A nanobody against a carrier domain

A serine at the start of a helix, within a DSL motif, marked the site on this target, a carrier domain-containing protein from unclassified Gammaproteobacteria. In carrier domains, such a serine typically bears the phosphopantetheine arm. The binder was a nanobody. All structures and binding outcomes here were computed predictions, not experimental measurements.

Target sequence: MKIEELINLVNATLPEEITISAETDLVDDLGFDSLKYIDLVVMLENEYGIIIAEEKLSKIRTIKHLHEACLELA

Starting nanobody: EVQLVESGGGLVQPGGSLRLSCAASGFTSNIGVMAWFRQAPGKEREGVSGIDLISGKAYYADSVKGRFTISSDNAKNTVYLQMNSLRPEDTAVYYCARTRLGGGPTLSEGAYAYWGKGTLVTVSS

In silico complex, binder last:
């Protein structure tokens, strides 16, 4: 999975006016709450056939962190 | 083992203030909602206030808006309820609760999987 594919997937869940990069913070920059965060994780798990362990989730803040976790599990 | 431990309950006069604390331990992430519920003698348990642990967004029952303030300290895994302008009808056992992973903002009791044992707040002259 390429980071551009992840960015496009996340963009699909957001208003079109927000620019996303690898450094974008899901909470601080995109305003995610716990429900939105988990909805995104479940969508990624289903789309890419992966399982992200709960303890890894607490360490994931940016798009880059999320991408790295997906690569390690794929 | 997951635990929620409330503290700070006690006897206070009407118009007074009290601060409750809920220490969480054994959770592997800070994703979810923590909330305070209360149960007065002979009444059903009701939602008081909740806070999303990652966004900091707070929710309040209408009966406590403007008097109670919920906050969190993620470094200490602790949620606080500052109760001001207390009234005799605020007398209850106050319970801390937390959603499972994937739970969202609500004051509905059924959304909460983890519960503390409660702390008694008595508001009386």

Numbering ran sequentially along each chain, without an antibody scheme. The serine was target S34, flanked by D33 and L35, with Y37 and I38 farther along the helix. The nanobody met this site with all three binding loops: CDR1 (including positions 28 to 32), CDR2 (52 to 57) and CDR3 (101 to 108). Each round edited the working design, the best nanobody so far, and was judged against it.

Round 1 combined S55->A, G103->S and G104->D. S55 had rested against target D33, while both glycines grazed target L35 and G103 also grazed S34. The variant ranked lower and was dropped. A55 still met D33 and the other two only brushed L35, so the contacts offered little explanation.

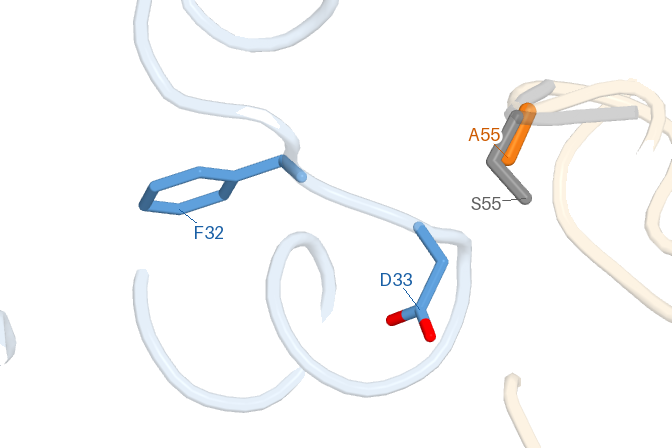
S55->A beside target F32 and D33, with the old side chain gray, the new one orange and target residues blue. Here and below, any dashes link polar atoms that lie close in one sampled model; only those that persist from model to model count as bonds in the text.

Round 2 tried I31->S, at a CDR1 residue that had nestled against target S34, Y37, I38 and L57. Predicted binding was far weaker, and no reliable pose emerged. A small polar serine probably could not cover this largely hydrophobic patch.

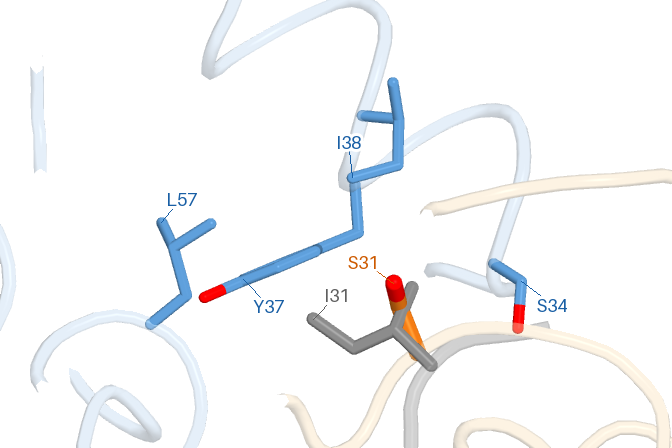
I31->S with target S34, Y37, I38 and L57.

In round 3, I54->W replaced a CDR2 side chain lying against target V27, D33, S34 and Y37. Predicted affinity rose, and this became the working design. W54 gave up S34 but added target L26, F32 and R61, plus a hydrogen bond to the I60 backbone. The broad indole ring likely filled the hollow more fully while offering a donor that isoleucine lacks. Elsewhere, binder N30 gained hydrogen bonds to target S58, and binder S55 shifted from D33 to V27.

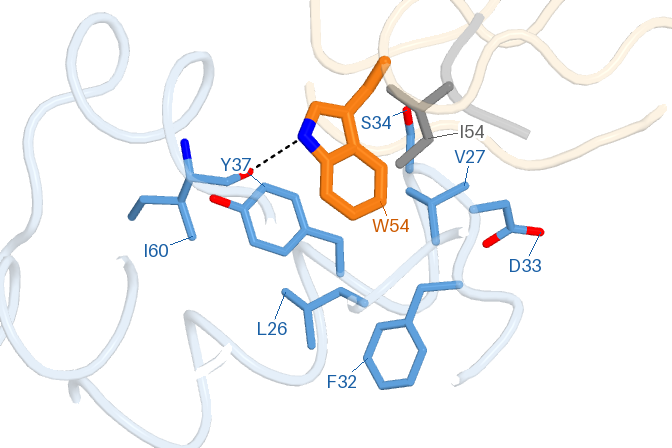
I54->W among target L26, V27, F32, D33, Y37 and I60.

Round 4 brought I31->R, D52->H and W54->N together. I31 had covered the target's Y37 patch, W54 had filled the hollow, and D52 had hydrogen-bonded to both side chain and backbone of target S34. The variant ranked far lower, without a dependable pose. Losing two hydrophobic contacts and a polar anchor at once was a plausible cause, though their shares were unknown.

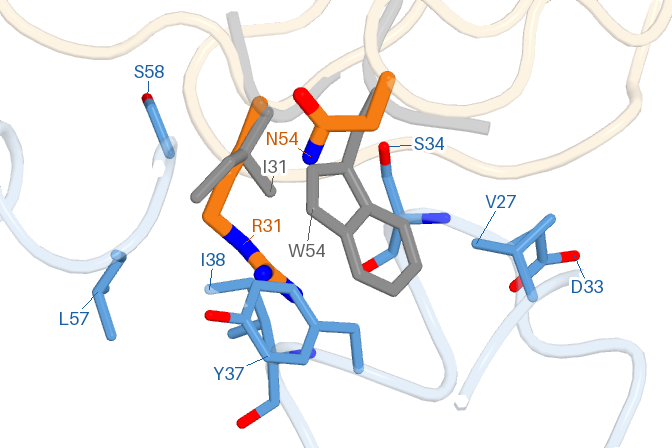
W54->N and I31->R laid onto the earlier pose, near target V27, Y37, I38 and L57.

Round 5 made S29->F, I31->L and G104->L. S29 had leaned on target E54, I31 on the Y37 patch, and G104 faintly on L35. Together they were predicted to destabilize the complex greatly. F29 still met E54 and L104 now pressed on L35, but L31 missed S34 and I38. Binder N30 and G32 also lost their hydrogen bonds to the target, suggesting that CDR1 had been unseated.

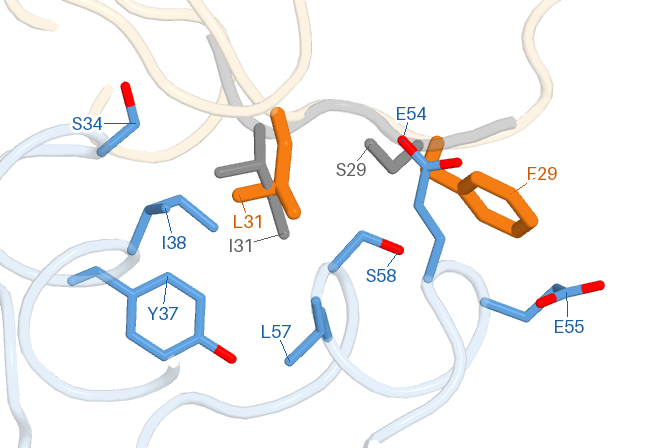
I31->L and S29->F with target S34, Y37, I38, E54 and L57.

Round 6 tested D52->T, G102->E and P105->F. D52 had held target S34, G102 had skimmed S34, L35 and I38, and P105 had just reached D33. Predicted affinity fell sharply, and the pose was left uncertain. Removing the carboxylate from S34 or crowding CDR3 could each have been responsible.

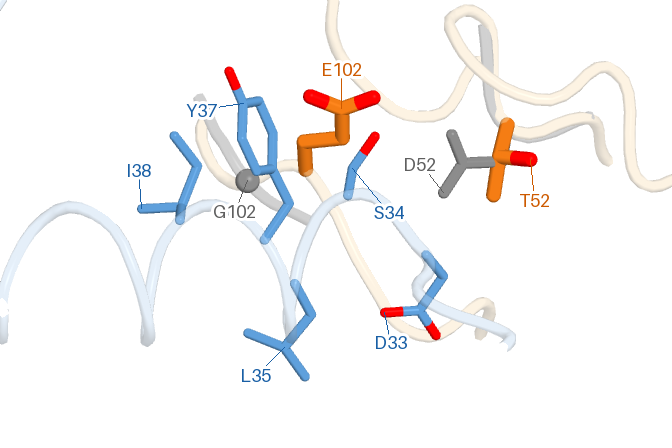
D52->T and G102->E laid onto the earlier pose, near target D33, S34, L35 and I38.

Round 7 involved T28->N, G102->S and G103->A. T28 had hydrogen-bonded to target E54, G102 had skimmed the helix, and G103 now had a backbone hydrogen bond with target L35. The result ranked much lower. Both bonds disappeared, and although S102 settled against L35 and I38, binder I31 and G32 lost S34 and binder L101 lost I38. The added side chains may have nudged the loops off the helix.

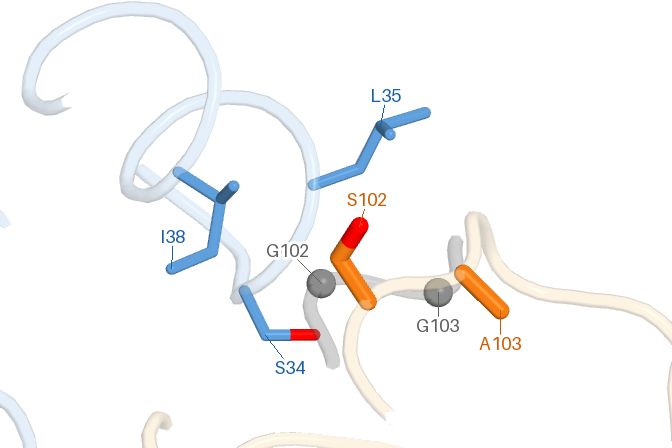
G102->S and G103->A beside target S34, L35 and I38.

Round 8 introduced T28->S, S29->H and L101->I. All three old residues had contacted target E54, T28 through a hydrogen bond, and L101 also lay against I38. Predicted binding was stronger, and all three edits were carried forward. The new residues kept the same partners, while binder N30 lost one hydrogen bond to target S58. The contacts did not explain the gain or single out an edit.

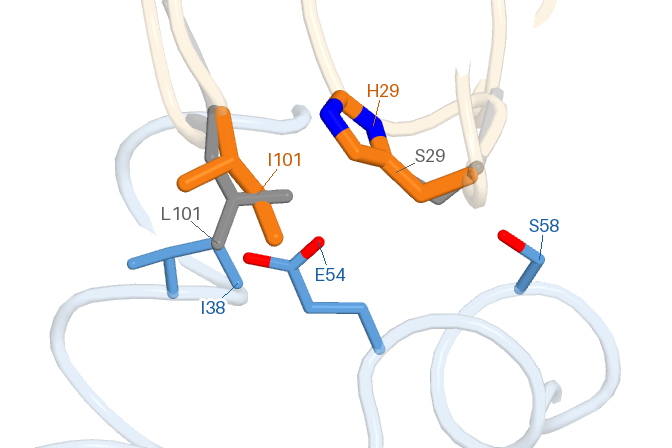
L101->I and S29->H with target I38, E54 and S58.

Round 9 applied I31->K, D52->K and W54->F to the residues on the target's Y37 patch, at S34 and in the hollow by V27, respectively. The variant ranked far lower, with no trustworthy pose. One lysine would have brought charge onto a nonpolar surface and the other removed a hydrogen-bond acceptor, either of which might have sufficed.

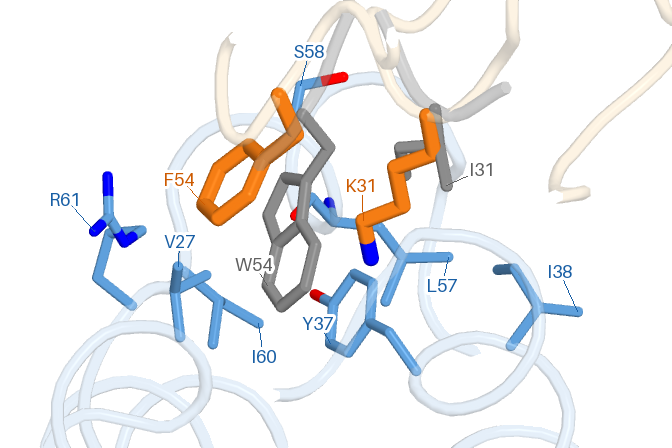
W54->F and I31->K laid onto the earlier pose, near target V27, Y37, I38 and L57.

Round 10 joined N30->T, P105->Q and S108->D. N30 had made a backbone hydrogen bond to target S58, P105 had brushed D33, and S108 had no lasting contact. The set was predicted to stabilize the complex and entered the working design. T30 kept the bond, while neither Q105 nor D108 steadily touched the target, leaving the gain unexplained by contacts.

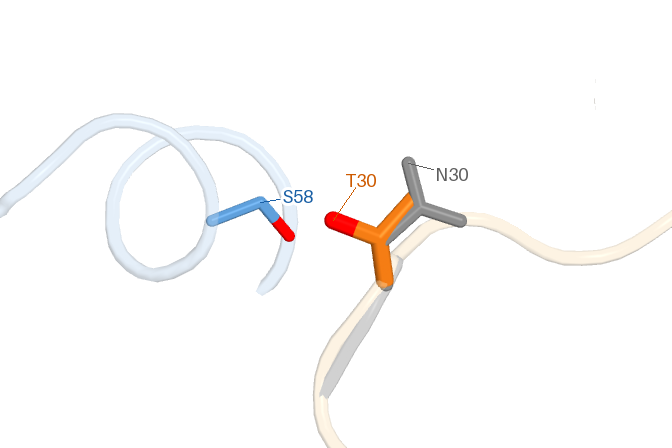
N30->T beside target S58.

Round 11 changed one residue, H29->F, where histidine had lain against target E54. Predicted affinity fell steeply, even though F29 kept that contact. Serine and histidine can both offer a polar group to a nearby carboxylate, and phenylalanine's lack of one may have mattered here and in round 5.

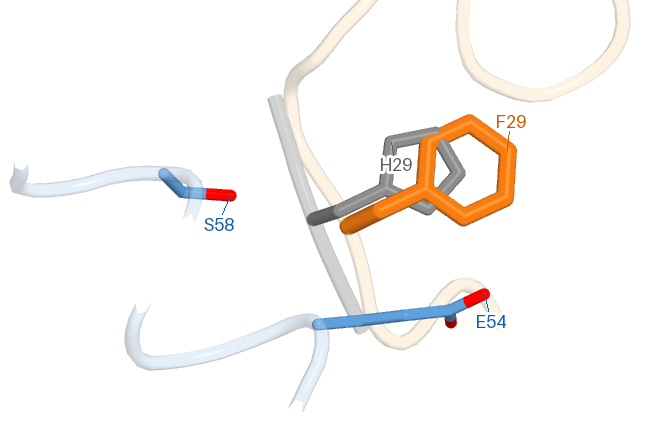
H29->F with target E54 and S58.

Round 12 isolated D52->K. The aspartate had hydrogen-bonded to target S34 while sitting near the like charge of D33. Predicted binding was much weaker, and no convincing pose remained. Lysine could in principle pair with D33, but it cannot accept hydrogen bonds at a helix start, where exposed backbone NH groups favor a carboxylate. Those bonds apparently outweighed the repulsion.

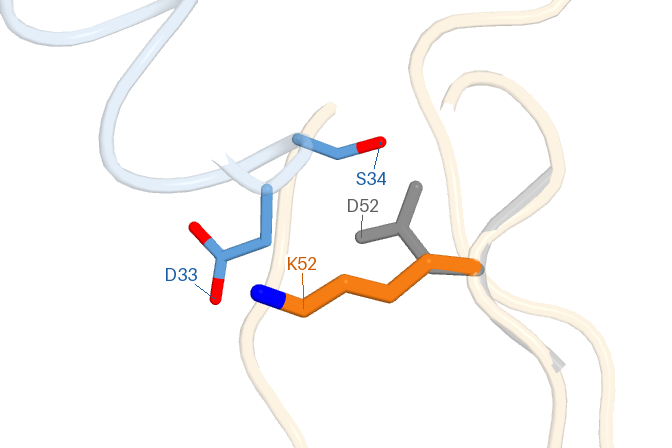
D52->K laid onto the earlier pose, beside target D33 and S34.

Round 13 grouped T30->V, G32->Y and G102->A. The backbones of T30 and G32 had bonded to target S58 and S34, respectively, and G102 had skimmed the helix. This variant ranked far lower and could not be placed with confidence. Side chains at two close-lying glycines may have left too little room.

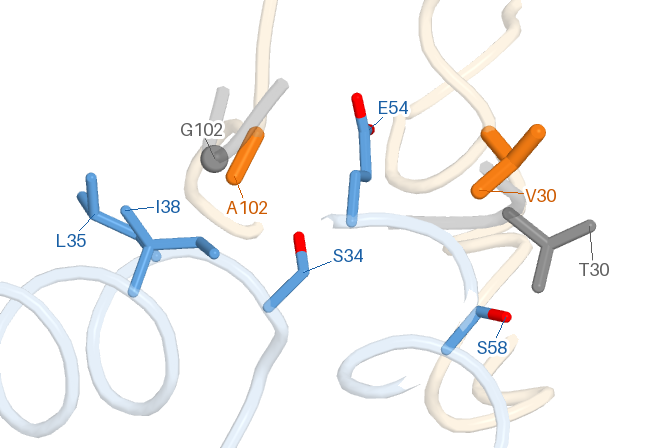
G102->A and T30->V with target S34, L35, I38 and S58.

Round 14 tried S28->T, W54->F and S55->N. S28 had bonded to target E54, W54 had filled the hollow, and S55 had touched V27. Predicted affinity was essentially unchanged, so the working design stayed. T28 kept its bond. F54 gained S34 but lost L26, R61 and the I60 bond, and binder K57 lost a hydrogen bond to the target G31 backbone. N55 added D33 and a bond to the target F32 backbone, perhaps offsetting those losses.

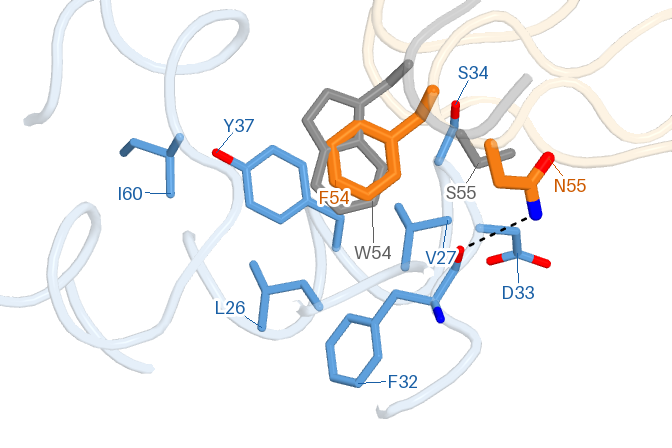
W54->F and S55->N among target L26, V27, F32, D33, Y37 and I60.

Round 15 made G103->W, at a glycine by then only grazing target S34 and L35. It was predicted to destabilize the complex severely. The tryptophan also merely grazed them, so contacts gave no explanation. Since serine and alanine here had also appeared in lower-ranked variants, the loop may have needed glycine's backbone freedom.

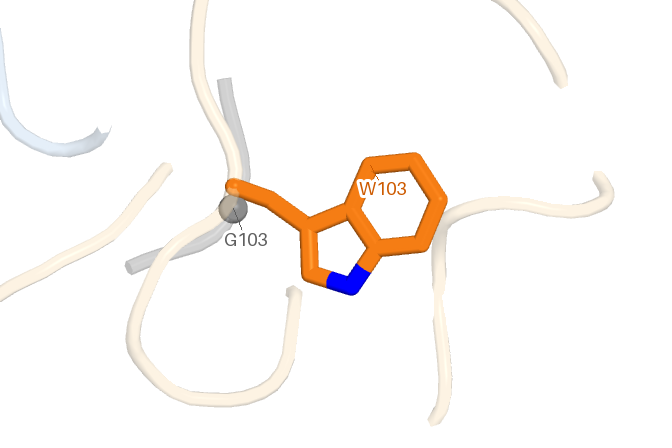
G103->W, with no target residue close enough to be drawn.

Round 16 tested G32->N, where the glycine backbone had hydrogen-bonded to target S34. The design ranked much lower. N32 lost the bond and scarcely reached S34, and binder I101 lost target E54. A side chain here probably kept the backbone from approaching the serine, consistent with the tyrosine variant.

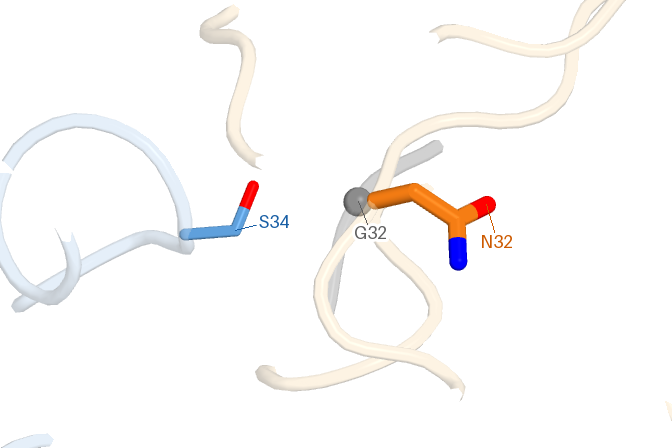
G32->N beside target S34.

In round 17, G102->R replaced the glycine skimming target S34, L35 and I38. Predicted affinity fell a long way. R102 lay against I38 and formed a salt bridge with target D39, but binder I31 lost S34 and Y37. The new ion pair seemed to come at the cost of close packing at the center.

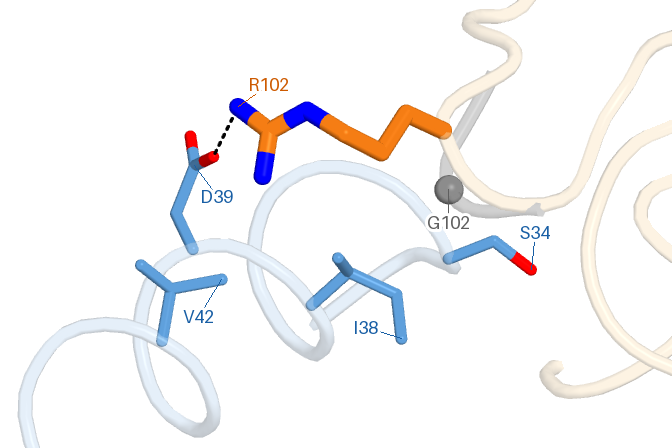
G102->R with target S34, I38, D39 and V42.

Round 18 combined S55->T, I101->P and G102->A. S55 had touched target V27, I101 had met I38 and E54, and G102 had skimmed the helix. Predicted binding was far weaker. T55 added D33 and binder T30 gained a bond to S58, but P101 lost E54, binder D52 left D33, and binder K57 lost its bond to target G31. Proline and alanine side by side may have stiffened CDR3 into a poorer shape.

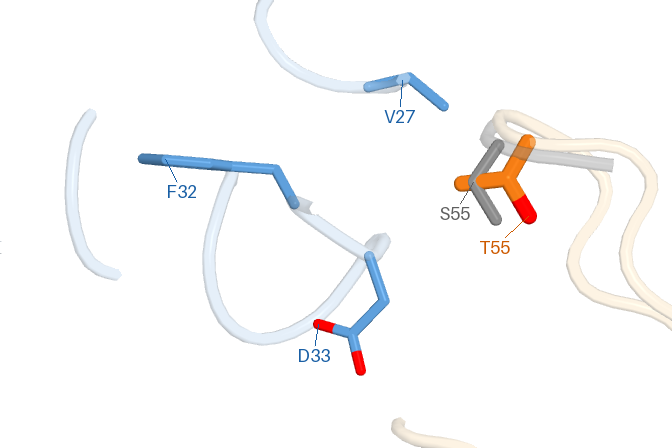
S55->T beside target V27, F32 and D33.

Round 19 tried D52->H alone, again at the aspartate bonded to target S34 and close to D33. It ranked far lower, with no credible pose. Like lysine and perhaps threonine, histidine presumably could not reproduce the carboxylate's hold on the helix start.

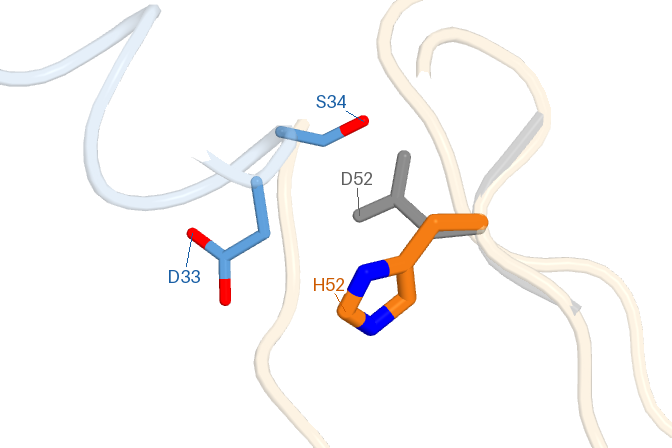
D52->H laid onto the earlier pose, beside target D33 and S34.

The best design overall was the one from round 10, carrying T28->S, S29->H, N30->T, I54->W, L101->I, P105->Q and S108->D. It ranked far higher than the starting nanobody, and its interface was predicted with confidence.

Final nanobody: EVQLVESGGGLVQPGGSLRLSCAASGFSHTIGVMAWFRQAPGKEREGVSGIDLWSGKAYYADSVKGRFTISSDNAKNTVYLQMNSLRPEDTAVYYCARTRIGGGQTLDEGAYAYWGKGTLVTVSS

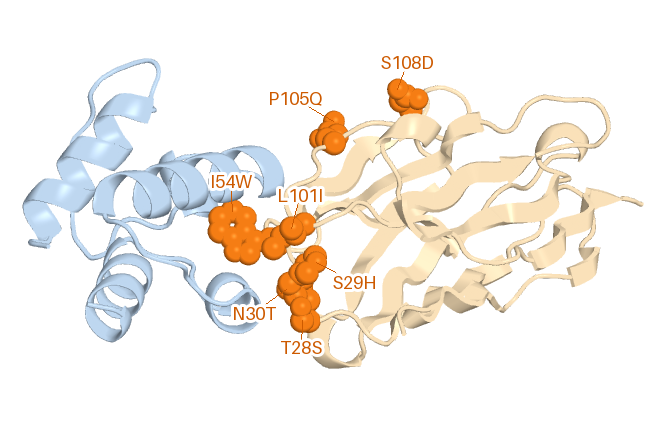
The whole final complex, with the target pale blue, the binder pale orange and side chains that differ from the start as orange spheres.

The predictions favored a binder that held target S34 with an aspartate at position 52 and a glycine backbone at 32. They favored isoleucine at 31 over the target's Y37, I38 and L57, and an aromatic at 54 by target V27 and F32. Tryptophan there was the only edit to raise predicted affinity alone, though phenylalanine held level alongside S28->T and S55->N. Around target E54, the preferred binder residues were a small hydroxyl side chain at 28, a polar residue at 29 and a branched hydrophobic one at 101, with the backbone of 30 bonding to target S58.

The predictions disfavored replacing binder D52, putting polar or charged residues at 31, and placing phenylalanine at 29. Every variant that added a side chain at binder G32 or G102 to G104 also ranked lower, although only 32, 102 and 103 were tested singly. Even on this acidic target, a new salt bridge was not predicted to repay disturbing the close fit around S34.